Scientist: How does a small protein grip a surface of exposed strands and loops, where greasy side chains lie among charged ones and backbone groups need hydrogen-bond partners? That is the problem posed by the EfeO-type cupredoxin-like domain-containing protein of Ammoniphilus oxalaticus.

The target sequence is: MEAAQPKIIVMSEQGFIPQQMAFKKGAQVELIVHNQGKLARRFVIPGFAVTSPFLMEGEMASIRFIPNQTGSFPIQGATSHTAEDPLIGSFVITE

Our starting minibinder, 89 residues long, is: MIVTEKDAKIYDNLDKEPGLAPFAFLDGVDGDTSLFALAKKVSEDSDEFYVRLYEITKNDVEVKKVAKVKGLAEARKAMLKLMNEYLNQ

The two are predicted to dock like this:
Amino acid sequence: MEAAQPKIIVMSEQGFIPQQMAFKKGAQVELIVHNQGKLARRFVIPGFAVTSPFLMEGEMASIRFIPNQTGSFPIQGATSHTAEDPLIGSFVITE
Amino acid sequence: MIVTEKDAKIYDNLDKEPGLAPFAFLDGVDGDTSLFALAKKVSEDSDEFYVRLYEITKNDVEVKKVAKVKGLAEARKAMLKLMNEYLNQ
């Protein structure tokens, strides 16, 4: 049984790349999150209770989840630095 | 241009994931463009890997090349091979 192709999302200095991604409800997603920015950041999808470890510059994490609701869900690249806003993007889940 | 392991940044935090291999990353190829190669086992019990080359631009990530190889050593070589093929085509 062949594994699904991983999807890549990048946390960059300028934001998420891509800023929006689409997935099918009920299909397992294998997501690789890569931090190209200078600040350590944690990837978060609040709507699916998904959280990565803090990723330093150059690091990445593999996240697997199954989206169980359709809709548009915010994603965040959260930082511990109080002066810095999180990166913001979205995942769109369709039938 | 010839890309070697000395030119590529290797990210080790994924080396413990089942079926993933450490990968090569080459930054700044054409201004804001980066290349990302990832090897993943075809299945948990397989000794074969899919090796995929992703191009990261300012706004998008796209798969540009795919290869299937046998063994981790061949997968690591394929990561650089795909980068060089893409850069010199």

Colleague: Every structure and effect here is computed, by comparing predicted interfaces, and none is measured.

Scientist: The first mutant is R52Y+N59M. The binder's R52, on strand 4, rests against the target's Q5, while N59, in a loop, grazes the target's I17 and P18. Is predicted binding worse or better?

Colleague: Better, so both substitutions stay. Y52 keeps the target's Q5 and adds P6, whereas M59 remains peripheral. An aromatic ring against proline is a plausible gain, though the two changes aren't separated.

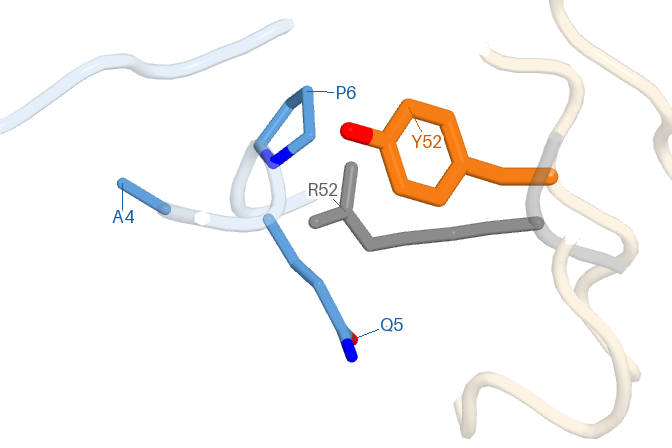
R52Y beside the target's A4, Q5 and P6, with the old side chain gray, the new one orange and target residues blue. Throughout, dashed lines are the polar contacts of just the one model drawn; the description keeps to bonds found in a majority of the models.

Scientist: Suppose we swap in D27L+M59K. D27, on strand 2, has no lasting target contact, and M59 only brushes the target's I17 and P18. Would that be an upgrade?

Colleague: More of a wash in the predictions, so neither is kept. L27 stays off the target and K59 is as marginal as methionine. Some contacts come and go elsewhere, apparently balancing out.

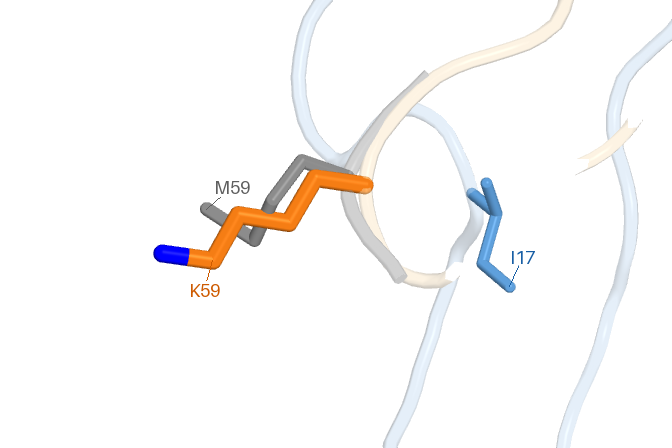
M59K near the target's I17.

Scientist: Would F23L+M59K bind weaker than the best design so far, or stronger? F23, on strand 2, lies against the target's M60, and M59 is again at the rim.

Colleague: Weaker, the predictions say. Yet L23 still meets the target's M60 and K59 still skims I17 and P18, so the contacts don't explain the drop.

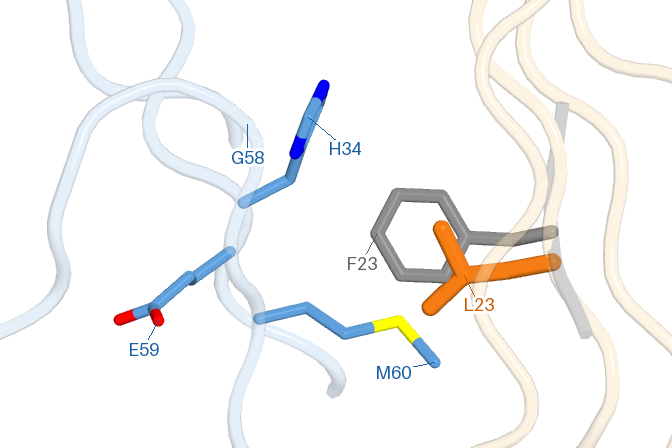
F23L with the target's H34, G58, E59 and M60.

Scientist: How would you classify E17R+V66Y? The binder's loop residue E17 touches the target's A61 and hydrogen-bonds to the backbone of S62. V66, on strand 5, makes no stable contact.

Colleague: Strongly affinity-reducing, as modelled. Neither new side chain engages the target, and the salt bridge from the binder's K16 to the target's E59 disappears. Reversing the charge may unsettle this loop, but Y66 could contribute too.

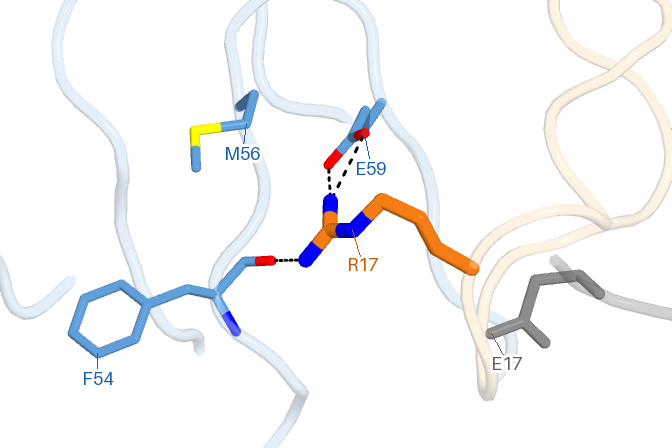
E17R with the target's F54, M56 and E59, the old binder overlaid on the new pose.

Scientist: In Y54Q+K58R, the strand 4 tyrosine has been hydrogen-bonding to the backbone of the target's P6 and covering I8. K58, in a loop, hardly reaches the target's I17. Better or worse?

Colleague: Predicted to be worse. The binder shifts, Q54 bonds to the target backbone at P6 and I8, and R58 makes a backbone bond with the target's Q19. Those polar links may not repay the loss of a ring against I8.

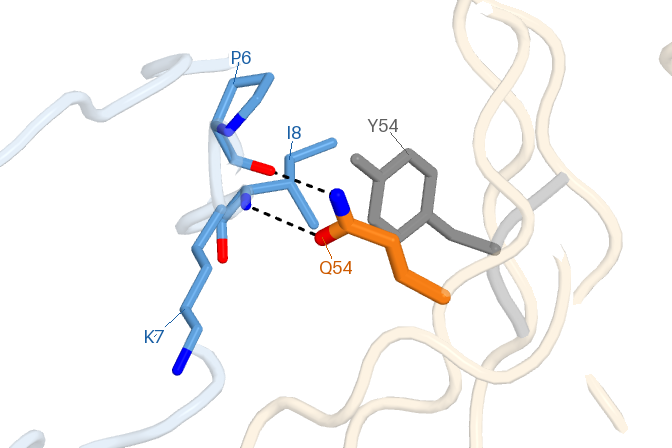
Y54Q beside the target's P6, K7 and I8.

Scientist: Take F36I+I56V. F36, on strand 3, leans on the target's H34, and I56, on strand 4, on the target's V10 and I17. Is that an upgrade?

Colleague: Yes, a predicted upgrade, and both carry forward. I36 touches the target's I8 as well as H34, and V56 keeps both partners. The binder's V42 also gains a backbone bond to the target's A3. Compact branched side chains, which suit strands, may let the surfaces settle together.

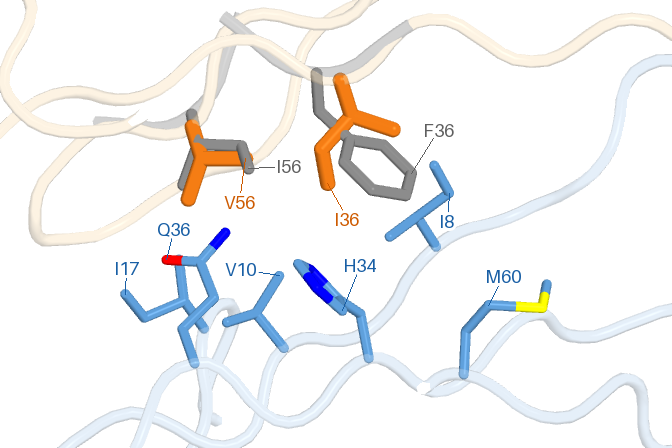
F36I and I56V among the target's I8, V10, I17, H34, Q36 and M60.

Scientist: Would F25L+V61L be weaker or stronger? F25, on strand 2, now covers the target's H34 and Q36, and V61, on strand 5, meets the target's I8 and I17.

Colleague: Much weaker, by prediction. The binder changes position, L25 scarcely reaches the target's Q36, and L61 keeps I8 but loses I17. Leucine is greasy too, so shape is the likely trouble, at either site or both.

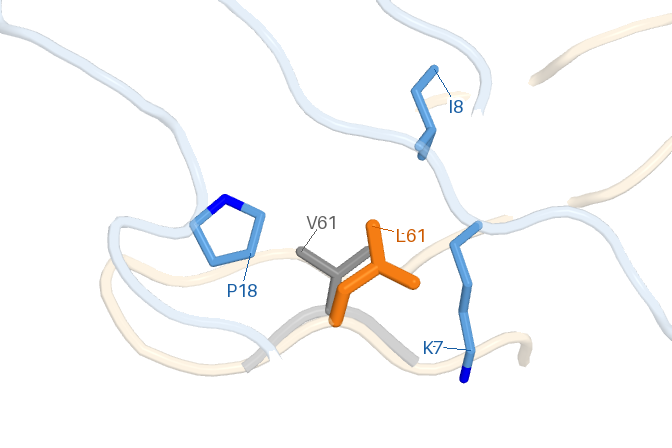
V61L with the target's K7, I8 and P18, the old binder overlaid on the new pose.

Scientist: Classify F23L+D27L for me. F23 currently contacts the target's H34 and M60, while D27 has no regular partner there.

Colleague: Affinity-enhancing in the model, so this becomes the best design so far. Neither leucine holds a target contact, but the binder's Y11 now lies against the target's E59 and M60, which suggests an indirect effect. F23L appeared earlier in a losing mutant and D27L in a neutral one, so partners and background seem to matter.

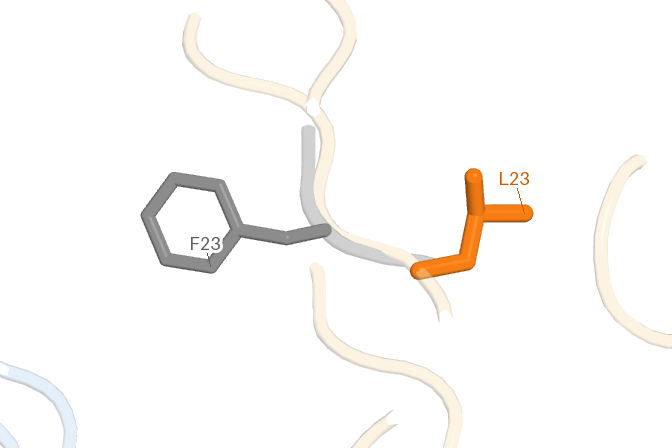
F23L, the old binder overlaid on the new pose, with no target residue near enough to draw.

Scientist: Is binding worse or better with A21V+I36V? A21 is a loop residue without a steady partner, and I36 sits on the target's I8.

Colleague: Far worse, as computed. V21 makes no lasting contact, and V36 leaves the target's I8, only grazing H34, Q36 and M60. The binder moves, and its Y11 loses its hold on the target's G58, E59 and M60. Valine may be too short at 36, or too bulky in the loop.

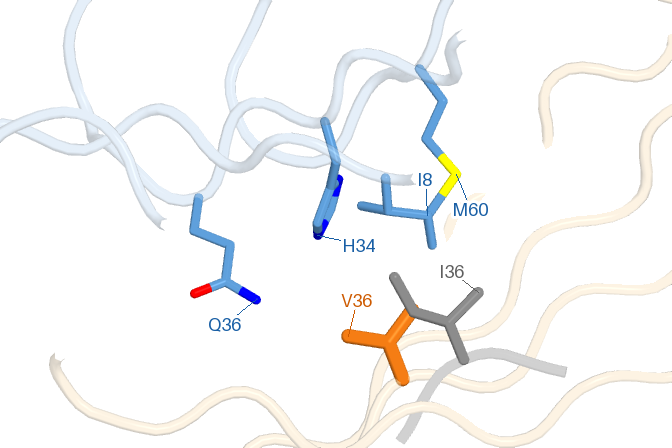
I36V with the target's I8, H34, Q36 and M60.

Scientist: Suppose we use K9R+D60F. K9, on strand 1, just brushes the target's G58, and the loop residue D60 skims the target's I17 and P18. An upgrade?

Colleague: No, a predicted downgrade, even though R9 gains a salt bridge and a hydrogen bond to the backbone of the target's E57. F60 hardly touches the target's I17. Perhaps an exposed ion pair earns little against water, while the new ring finds nowhere to bury itself.

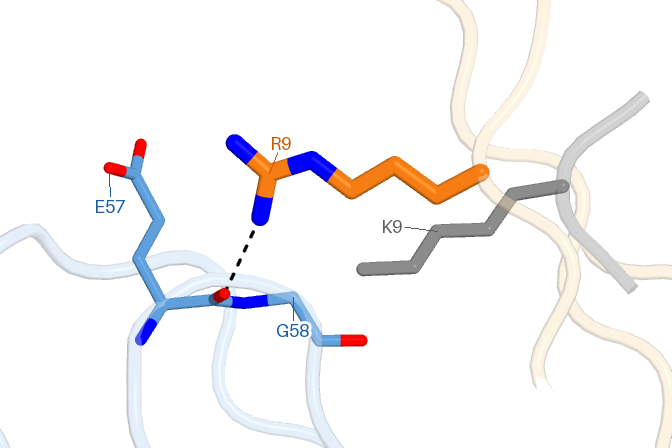
K9R beside the target's E57 and G58.

Scientist: Would A21G+L26F bind weaker or stronger? A21 still has no steady contact, and L26, on strand 2, only just reaches the target's H34.

Colleague: Stronger, the model suggests, and both are retained. F26 lies against the target's H34 and Q36, G21 brushes R64, and the binder's Y11 gains a hydrogen bond to that same H34. The broader ring probably covers surface that leucine misses, though glycine may also help by freeing the loop.

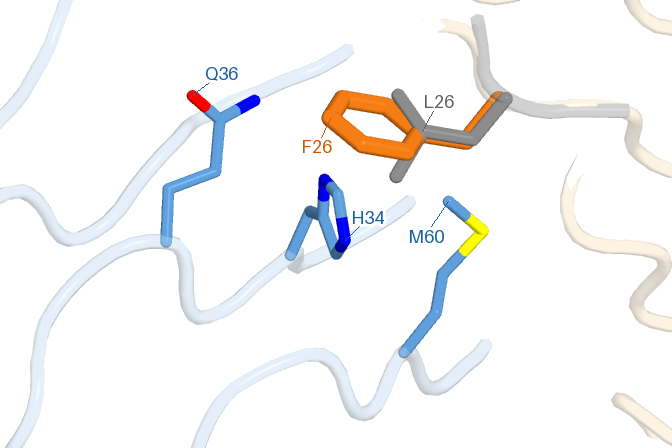
L26F with the target's H34, Q36 and M60.

Scientist: Where does Y11K+L14F fall? Y11, on strand 1, bonds to the target's H34 and G58 backbone while lying across G58, E59 and M60. L14, in the following loop, touches the target's M60.

Colleague: Sharply affinity-reducing, by prediction. K11 retains only the target's E59, while F14 spreads over I32, M60, A61 and S62. That extra packing probably cannot replace a tyrosine that supplies both a flat surface and hydrogen bonds.

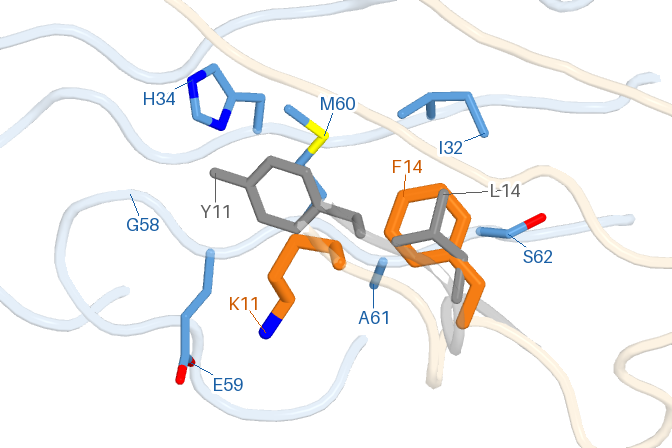
Y11K and L14F with the target's I32, H34, G58, E59, M60, A61 and S62.

Scientist: What about P22H+V56H, worse or better? The loop proline rests on the target's I32 and S62, and V56 on the target's V10 and I17.

Colleague: Much worse in the predictions. H22 bonds to the target's S62 but leaves I32, and H56 keeps valine's partners while bonding to the target's Q36. The binder's Y11 loses its bond to the target's H34. Polar rings may be poor replacements on these greasy spots.

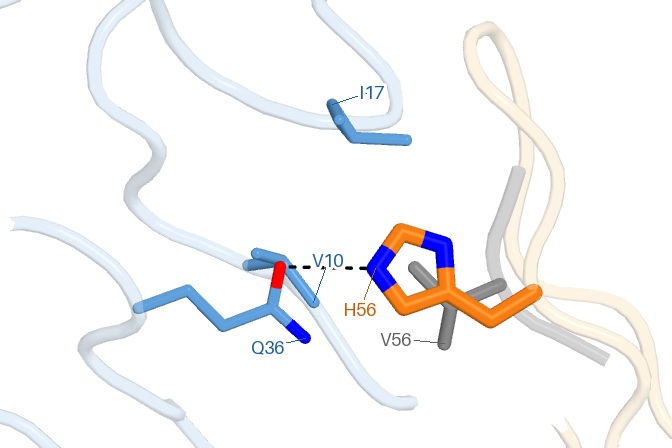
V56H with the target's V10, I17 and Q36.

Scientist: Would I36M+Y52H be an upgrade? I36 now spans the target's I8 and M60, and Y52 covers the target's Q5 and P6.

Colleague: No, a large predicted downgrade. M36 gives up the target's M60 and H52 gives up P6. The binder's Y11 also loses its hydrogen bonds. A flexible chain and a smaller ring seem to fit less snugly, though I can't divide the blame.

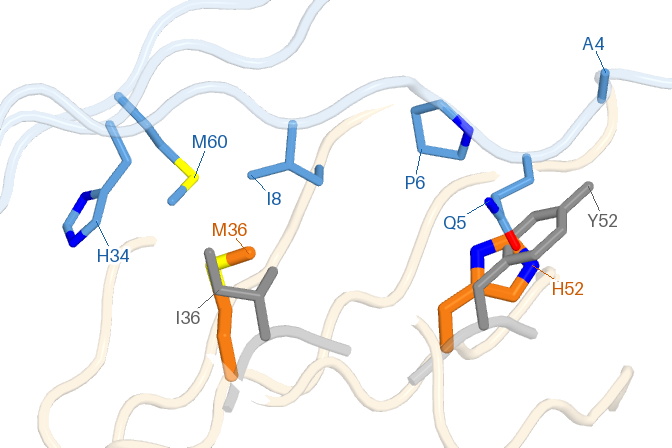
I36M and Y52H with the target's A4, Q5, P6, I8, H34 and M60.

Scientist: Is L14F+D15H weaker or stronger? In that loop, L14 touches the target's M60 and D15 forms a salt bridge with the target's R64.

Colleague: Far weaker, as modelled. Neither replacement keeps a steady target contact. Losing the acid opposite arginine is a reasonable suspect, but L14F has now featured in two heavy losses and may be costly itself.

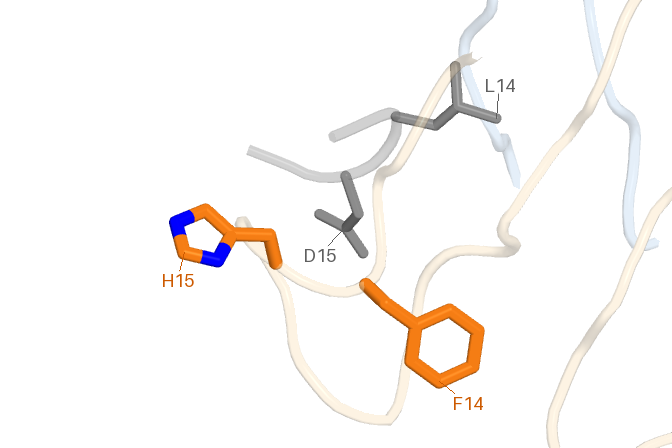
L14F and D15H, the old binder overlaid on the new pose, with no target residue near enough to draw.

Scientist: How do you class S43F+V56M? S43, in a loop, grazes the target's M1, and V56 sits against the target's V10 and I17.

Colleague: Heavily affinity-reducing in the computation. F43 finds no partner. M56 keeps valine's contacts, but the binder shifts and its Y11 again loses the bond to the target's H34. Like histidine, methionine may take too much room at 56, although neither is tested alone.

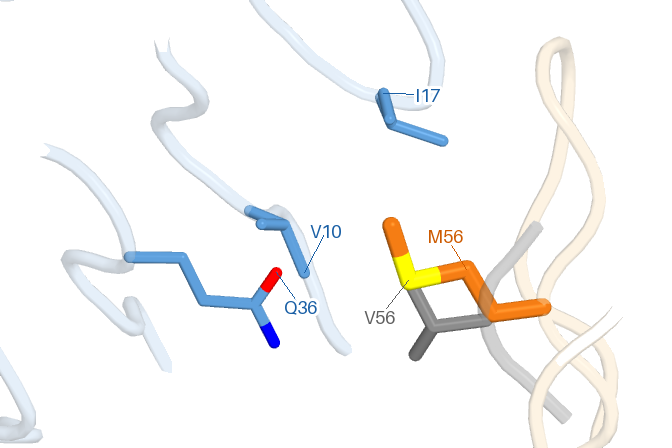
V56M with the target's V10, I17 and Q36.

Scientist: Is binding worse or better with V42L+V61N? The loop residue V42 touches the target's E2 and pairs backbone to backbone with A3. V61 nestles against the target's I8, I17 and P18.

Colleague: Predicted to be far worse. The binder slips, and L42 loses its hold on the target. N61 bonds to the backbone of the target's I8 and touches P18 and M21, but no longer packs against either isoleucine. Both ends of that change in grip could matter: the backbone pairing and the hydrophobic cover.

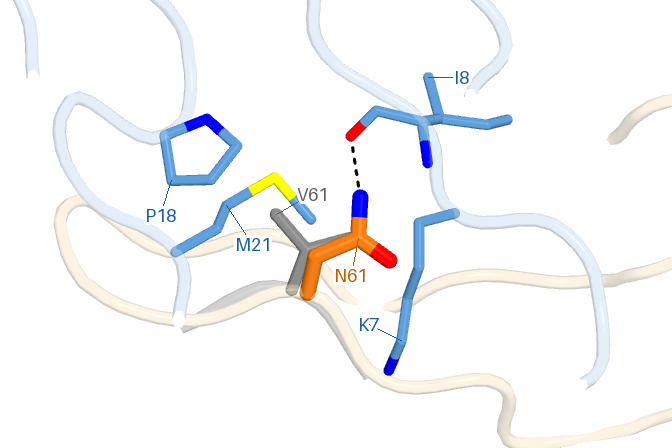
V61N with the target's K7, I8, P18 and M21, the old binder overlaid on the new pose.

Scientist: Which design comes out best overall?

Colleague: The one carrying A21G+F23L+L26F+D27L+F36I+R52Y+I56V+N59M. Its modelled interface is confident and its predicted binding far better than the start's, though real binding remains unknown.

Its sequence is: MIVTEKDAKIYDNLDKEPGLGPLAFFLGVDGDTSLIALAKKVSEDSDEFYVYLYEVTKMDVEVKKVAKVKGLAEARKAMLKLMNEYLNQ

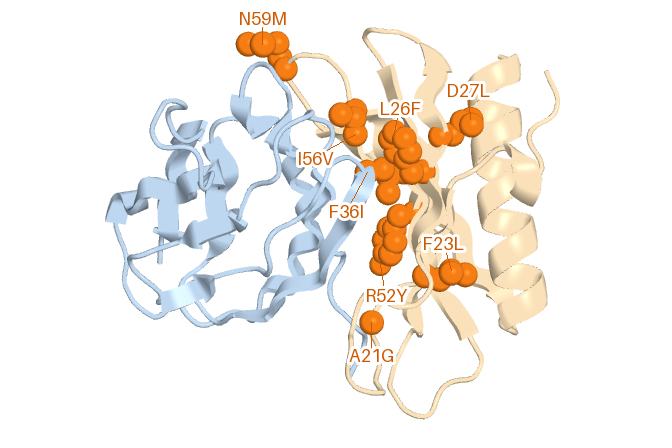
The final complex, with the target pale blue, the binder pale orange and side chains that differ from the start as orange spheres.

Scientist: So what does this target want from a binder?

Colleague: The predictions favor compact, branched hydrophobic residues over the target's I8, V10 and I17: isoleucine at binder position 36, and valine at 56 and 61. Around them they favor aromatic rings, with Y52 on the target's Q5 and P6, Y54 on I8 and bonded to the P6 backbone, F26 on H34 and Q36, and Y11 bonded to H34 and G58 while covering M60.

At the edges, the favored design keeps the binder's L14 on the target's M60, P22 on I32, V42 paired with the A3 backbone, and salt bridges from D15 to the target's R64 and from K40 to its E30. Since substitutions come in pairs, each preference is an inference. Still, the predictions discourage longer or polar replacements for those valines, shrinking the contacting tyrosines, and trading close hydrophobic packing for extra hydrogen bonds.